Student: The target is an ArsR family transcriptional regulator from an Actinomycetes bacterium.

Target sequence: MIAEQTHRIFWALGDETRQALLDWLVAEGKGTATELSGRLPISRQAVSRHLAEMEAAGLLSSEHVGRETIFRPSPDAFEVALTWLSRRARMWDSTLQRLKAHAEDRAQS

Starting minibinder: MLEKIKKLADAVVRIKKAFEKNGLESMAKYFGIIPPEEIAKELLKRGKSLEEAIEELTEIKEALDEAVEELRAA

Structure prediction before any mutation:
Amino acid sequence: MIAEQTHRIFWALGDETRQALLDWLVAEGKGTATELSGRLPISRQAVSRHLAEMEAAGLLSSEHVGRETIFRPSPDAFEVALTWLSRRARMWDSTLQRLKAHAEDRAQS
Amino acid sequence: MLEKIKKLADAVVRIKKAFEKNGLESMAKYFGIIPPEEIAKELLKRGKSLEEAIEELTEIKEALDEAVEELRAA
């Protein structure tokens, strides 16, 4: 569950186009796929797909207003990602401690 | 107020770059799924010594630590 959500965050933020979309939405506060497609050299359908991926990761929220979907930056992903990254850092510390102990045991033999 | 989201994006880029620096870019997108033990196994499979694998994992862990510190400061 938490690992799957983190995978979505990495996937969503690992693309230069999605980072550019996020930068625009942070600067403007909100946007639609139509407005954003005028800013990037990609189709409106591609923009819509990127926005859906970012929403699924919790980076954006959306609201239907008339025929349009308005996307806004959402802080929901921040606390999830911070909590998860903190746990990953502890897991990496534990793994590294075990590997270092193993290497020391080899050196003693 | 929305600077937190940008800080999160920067943190992800930092972690991805640490993977790339160590030749592990194919595994970076799976960072949230792959346990660090599996990354160590891959490095050993590539012919790295245990000591070399520890060093490379430590560099990624340092990027993780820096990312966490930046996000907590935001």

Tutor: All structures and outcomes here are computed predictions, with no laboratory measurement behind them.

Student: The first candidate changes P to A at position 36, where the binder's proline rests against target M91, W92 and T95. Does that leave binding unchanged?

Tutor: Yes, predicted binding is about the same, so the starting design remains the running best. Alanine keeps target W92 and T95, suggesting that the M91 contact is dispensable.

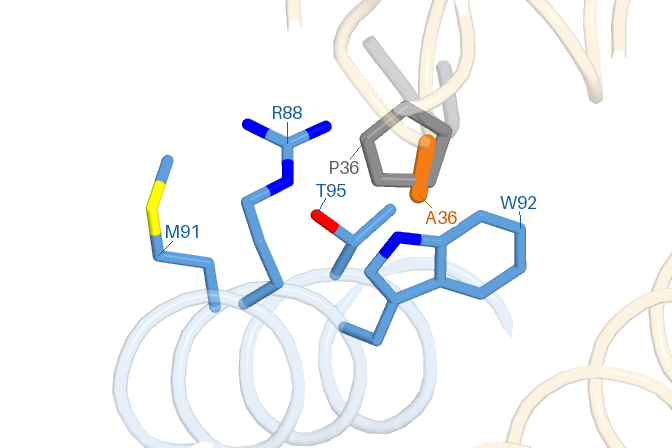
P to A at position 36 near target M91, W92 and T95, with the old side chain gray, the new one orange and target residues blue. The close-ups each come from a single predicted structure, whose polar contacts are dashed; the text goes by what most predictions agree on, which may be fewer bonds.

Student: Next come V to I at position 12, I to F at 15 and L to V at 71. Binder V12 touches target F10 and L13, binder I15 meets F10, and binder L71 meets F78 and L82. Does this variant bind more tightly than the running best?

Tutor: No, less tightly in the prediction, so it is dropped. Those contacts persist, and the new isoleucine adds target L85. The reshaped side chains may fit less well, but none can be blamed individually.

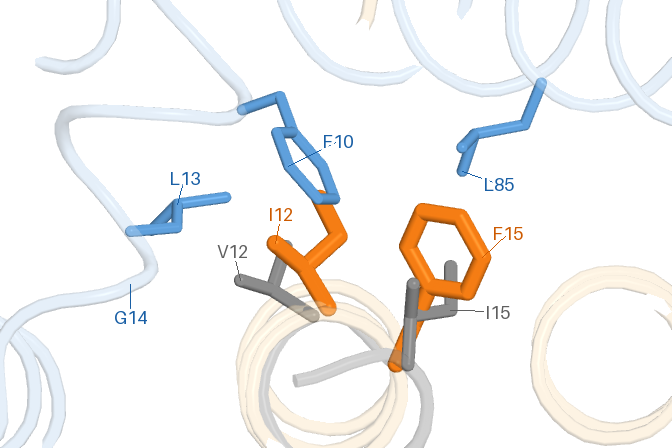
V to I at position 12 and I to F at 15, near target F10, L13 and L85.

Student: A to M at position 74, the binder's last residue, which lies against target F78: keep or toss?

Tutor: Either, as modelled binding hardly moves; alanine stays. Methionine finds no lasting partner, perhaps because the chain end is mobile.

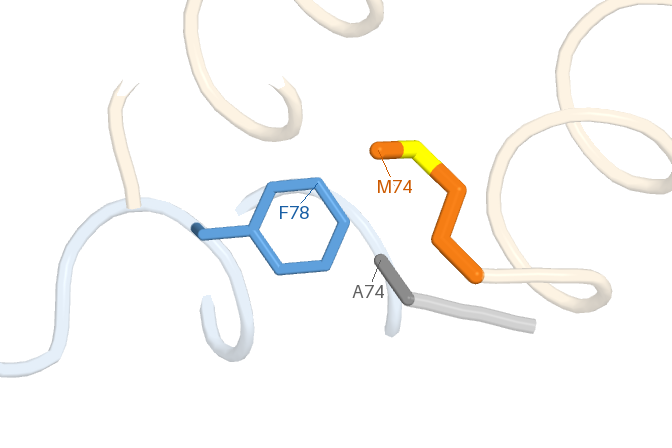
A to M at position 74, beside target F78.

Student: Binder A9, in the first helix, only grazes target L13. How would A to K at position 9 change engagement?

Tutor: It strengthens predicted engagement and enters the running best. Lysine lies along target L13, Q19 and L22 and takes over the salt bridge to target D23 from binder K6. Its long hydrocarbon stem and charged tip probably suit this greasy patch with an acidic edge.

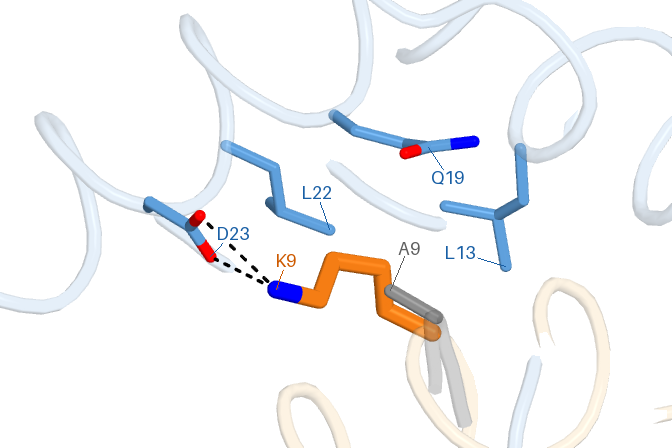
A to K at position 9, with target L13, Q19, L22 and D23.

Student: I'd welcome your opinion on whether P to Y at position 36, the proline against target M91, W92 and T95, pushes affinity up or down.

Tutor: Down, by prediction, so proline stays. Tyrosine touches target W92 and T95, but binder F19 and L64 lose W92, and binder E37 loses its hydrogen bond to T95. The bulky ring may disturb the surrounding packing.

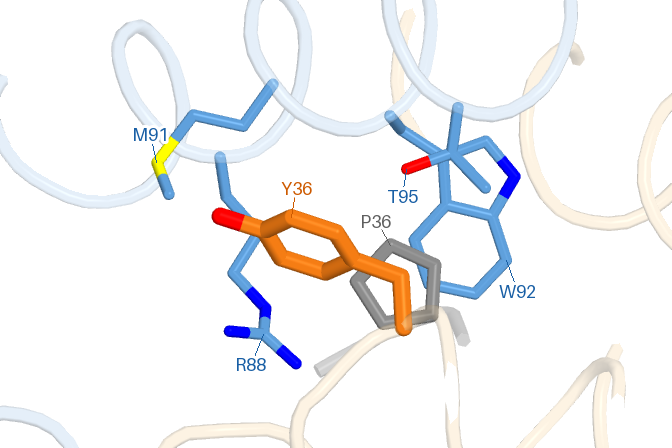
P to Y at position 36, near target M91, W92 and T95.

Student: Binder L2 touches target P73. Does L to M at position 2 leave binding unchanged?

Tutor: Yes, essentially unchanged as computed, and leucine remains. Methionine also reaches target V26 and G29, but these peripheral contacts seem to add little.

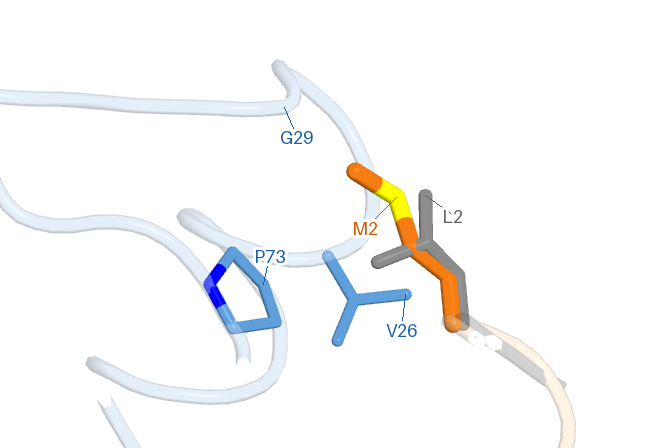
L to M at position 2, with target V26, G29 and P73.

Student: Binder L64, in the third helix, sits among target L85, R88, A89 and W92. With L to M at position 64, is binding tighter?

Tutor: No, it is predicted to be about as tight, so the running best stands. Methionine retains all but target L85, and is probably a fair hydrophobic stand-in.

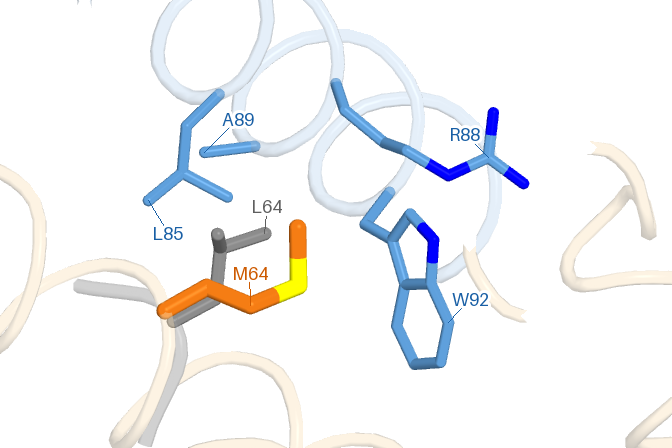
L to M at position 64, among target L85, R88, A89 and W92.

Student: Binder K4 touches target F78, binder L8 meets target L13, A77, F78 and A81, and binder E51 skims target A103. K to E at position 4, L to I at 8 and E to Y at 51: keep or toss?

Tutor: Toss; predicted binding worsens. Glutamate keeps target F78 and tyrosine hydrogen-bonds to the A103 backbone, while isoleucine loses L13. That loss could be responsible, as could placing an acid near target E79.

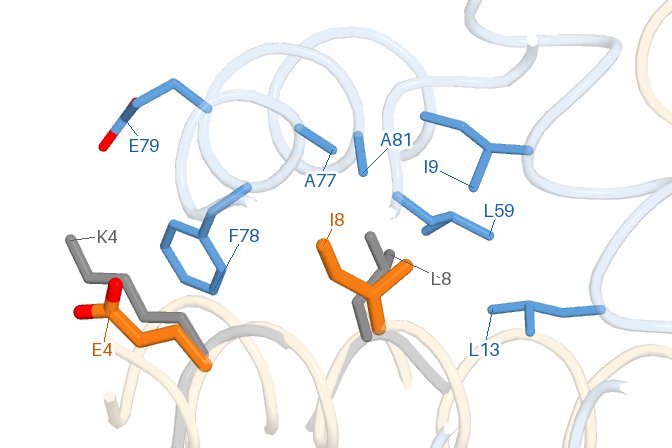
L to I at position 8 and K to E at 4, near target L13, F78, E79 and A81.

Student: Binder K9 spans target L13, Q19 and L22 and pairs with D23. How would K to I at position 9 change engagement?

Tutor: It weakens modelled engagement, so lysine stays. Isoleucine keeps target Q19 and L22 but loses L13 and the salt bridge. Since alanine also trails lysine, reach and positive charge probably matter here.

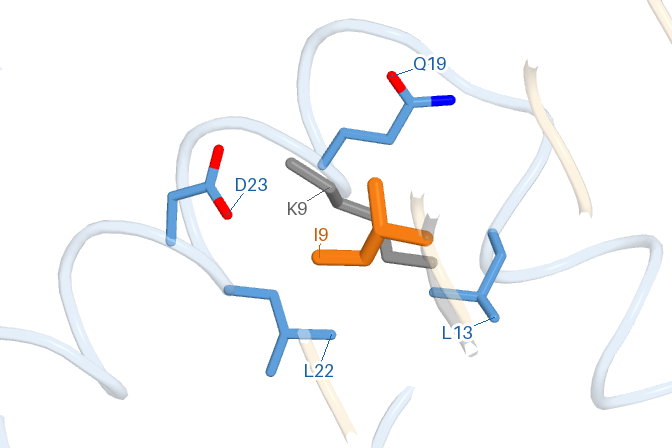
K to I at position 9, with target L13, Q19, L22 and D23.

Student: Take P to V at position 36, E to L at 51 and L to R at 64. The original proline and leucine both touch target W92 and nearby residues, while the glutamate brushes target A103. Does affinity go up or down?

Tutor: Far down in the prediction, and the candidate is discarded. Valine keeps target W92 and T95, and the new leucine meets A103. Arginine pairs with target D93 but gives up L85, R88 and W92, while binder F31 loses R88. A charge in this hydrophobic seat is a likely culprit, though it is not tested alone.

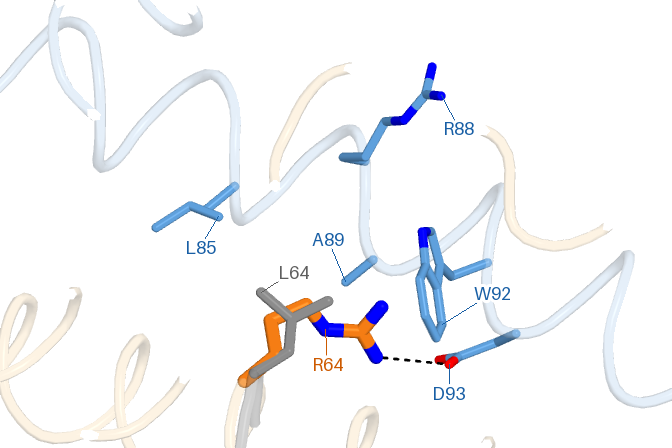
L to R at position 64, among target L85, R88, W92 and D93.

Student: Binder P36 touches target M91, W92 and T95, and binder L71 touches target F78 and L82. Do P to L at position 36 and L to M at 71 leave binding unchanged?

Tutor: Yes, computed binding is about level, and neither is adopted. The new leucine trades target M91 for L96 and methionine adds A81, but binder F19 and L57 lose target W92. Gains and losses may cancel.

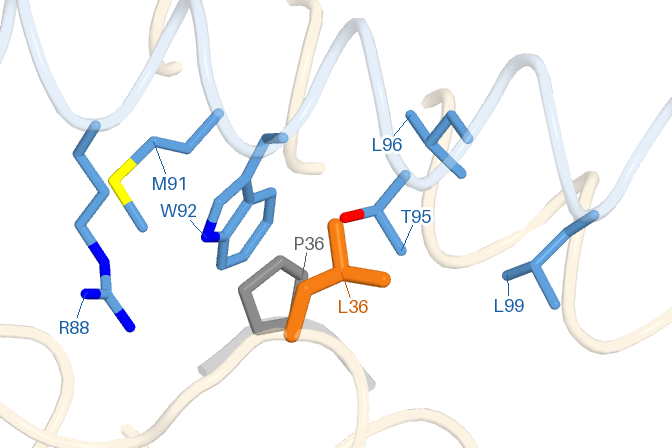
P to L at position 36, near target M91, W92, T95 and L96.

Student: Binder L8 nestles among target L13, A77, F78 and A81. Does L to Y at position 8 give tighter binding than the running best?

Tutor: No, looser binding is expected, so leucine stays. Tyrosine reaches further, hydrogen-bonding to the backbone of target I9 and F10, but binder L2 and I5 lose their contacts along target P73 to P75. Accommodating the ring may shift the start of the helix.

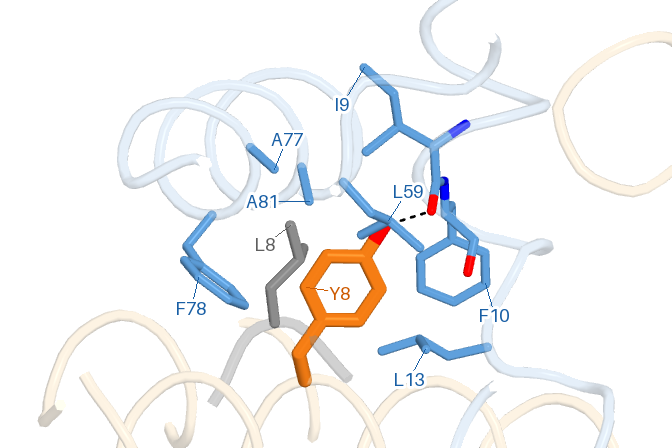
L to Y at position 8, among target I9, F10, L13, F78 and A81.

Student: K to E at position 16, where the binder's lysine lies against target G14: keep or toss?

Tutor: Toss; modelled binding worsens. Glutamate still touches target G14, so the contacts don't explain it. Repulsion from the target's adjacent D15 and E16 is one possibility.

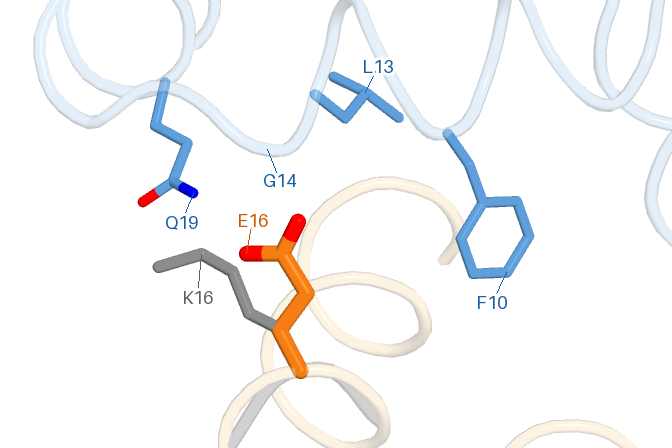
K to E at position 16, near target F10, L13, G14 and Q19.

Student: Binder M1 hardly reaches target P75. How would M to K at position 1 change engagement?

Tutor: It weakens predicted engagement, so methionine remains. Lysine has no stable partner, and binder L8 loses target A77. These small changes offer no clear explanation.

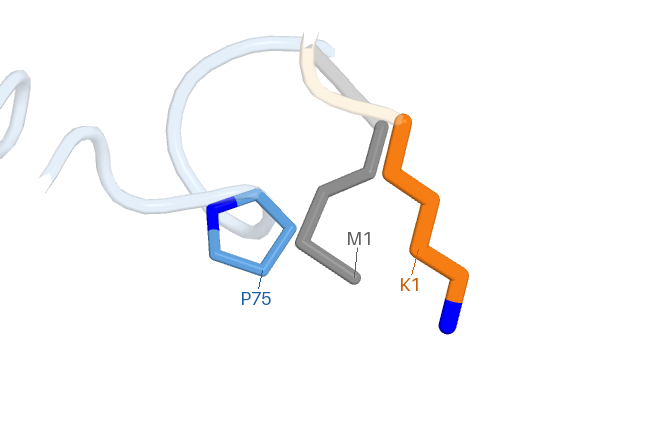
M to K at position 1, beside target P75.

Student: Binder K4 meets target F78, binder F31 meets target F10, W84, R88 and W92, and binder P36 meets target M91, W92 and T95. Which way do K to F at position 4, F to Y at 31 and P to T at 36 push affinity?

Tutor: Sharply down, as computed, so none is kept. Tyrosine preserves the old contacts, and threonine loses target M91. The new phenylalanine covers target S74, P75 and F78, while binder I5 loses the first two and binder L8 the third. It may be displacing its neighbors, although the three effects can't be separated.

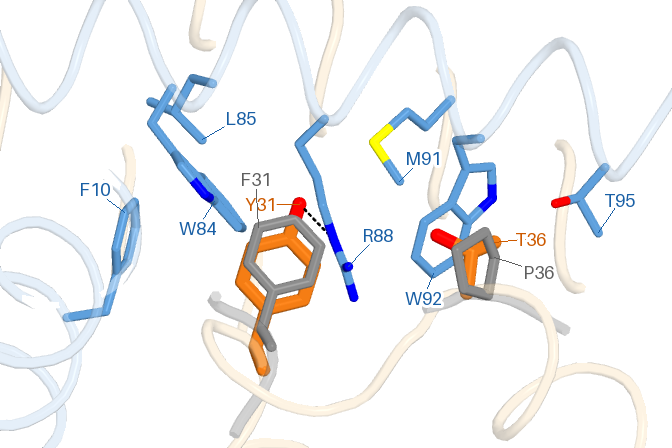
F to Y at position 31 and P to T at 36, near target F10, W84, R88, W92 and T95.

Student: Binder K6 now has no regular partner, and binder L57 touches target W92 and L96. Do K to L at position 6 and L to M at 57 leave binding unchanged?

Tutor: No, predicted binding goes up, and both join the running best. The new leucine reaches target V26, while methionine holds W92 without L96. With binder K9 serving target D23, position 6 may be better spent on hydrophobic contact, but the credit belongs to the pair.

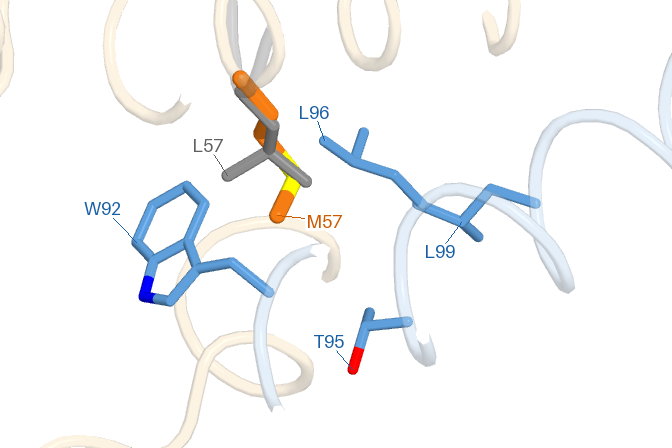
L to M at position 57, near target W92, T95, L96 and L99.

Student: Binder E37 hydrogen-bonds to target T95 and pairs with R98, binder A40 grazes target L99, and binder E51 now pairs with target R106. With E to A at position 37, A to I at 40 and E to L at 51, is binding tighter?

Tutor: No, it is predicted to be weaker, so the running best stands. Isoleucine settles against target L99, but both salt bridges and the hydrogen bond vanish. The added packing probably cannot repay those losses.

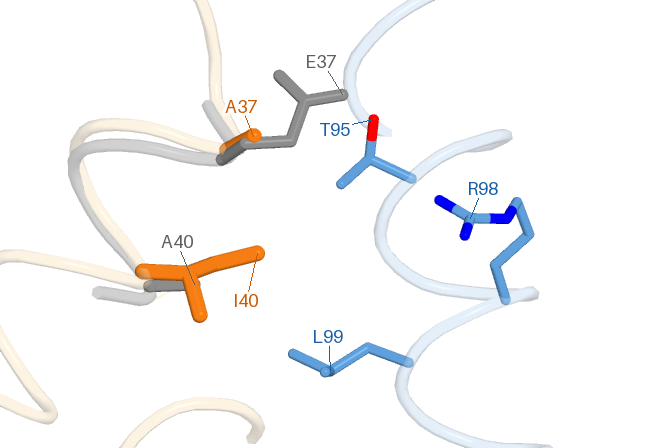
E to A at position 37 and A to I at 40, with target T95, R98 and L99.

Student: Binder I5 touches target L22 and P73 to P75. In the binder's loop, G32 skims target W84 and R88, and I33 meets target H7. I to L at position 5, G to S at 32 and I to K at 33: keep or toss?

Tutor: Keep; computed binding improves, and all three carry forward. Leucine loses target P75, and lysine retains H7. Serine nestles against target H7, F10 and W84, hydrogen-bonding to H7 through its side chain and to H7 and R88 through its backbone. It plausibly anchors the loop, though its share is not isolated.

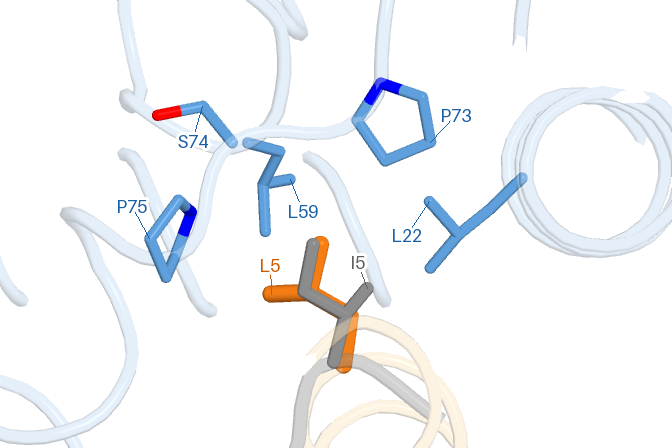
I to L at position 5, near target L22, P73, S74 and P75.

Student: Binder S32 holds that network, and binder E37 pairs with target R98. How would S to G at position 32 and E to P at 37 change engagement?

Tutor: They weaken predicted engagement and are left out. Glycine only brushes target H7, W84 and R88, and proline touches T95 with no salt bridge to R98. Either loss could account for the drop.

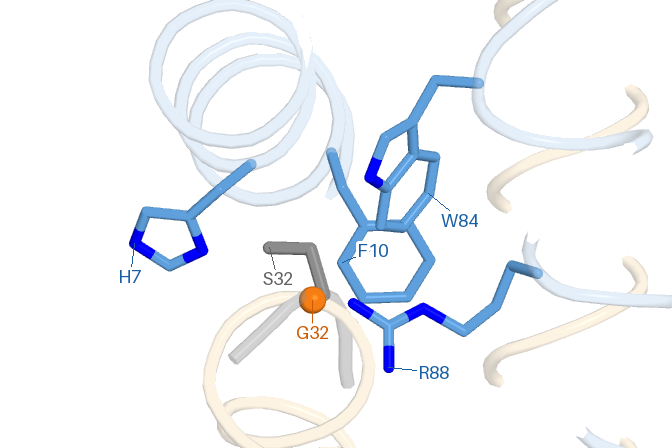
S to G at position 32, with target H7, F10, W84 and R88.

Student: Which design comes out best overall?

Tutor: The one combining A to K at position 9, K to L at 6, L to M at 57, I to L at 5, G to S at 32 and I to K at 33. Its predicted binding is far better than the starting design's, and its interface is modelled with confidence.

Final sequence: MLEKLLKLKDAVVRIKKAFEKNGLESMAKYFSKIPPEEIAKELLKRGKSLEEAIEEMTEIKEALDEAVEELRAA

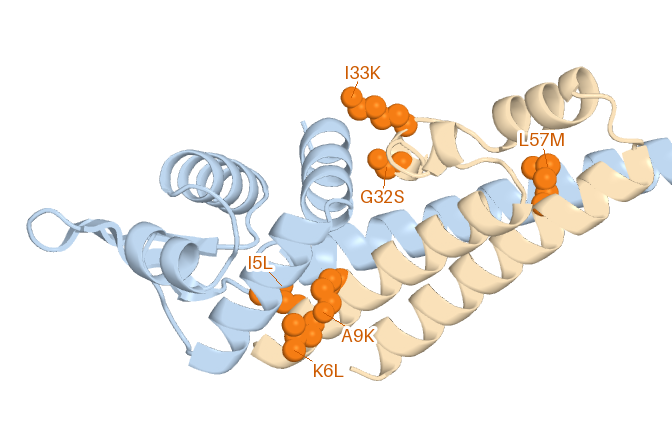
The final complex, with the target pale blue, the binder pale orange and side chains that differ from the start as orange spheres.

Student: What does this target want from a binder?

Tutor: The predictions favor a closely fitted hydrophobic face. Binder L5, L6, L8 and V12 cover target F10, L13, L22, V26 and F78, while binder F19, P36, I39, M57, I60 and L64 surround target W92. Leucine or methionine serves at position 64.

Around that face they favor matched polar groups, most clearly lysine at position 9 for target D23, and they prefer lysine to glutamate at 16. Serine at 32 for target H7 and R88, and glutamate at 37 for target R98, also look useful, though that evidence comes from combined substitutions.

They disfavor tyrosine at binder positions 8 and 36, lysine at 1 and, less certainly, arginine at 64 or phenylalanine at 4. A larger side chain seems a poor bargain when its new contacts cost its neighbors theirs.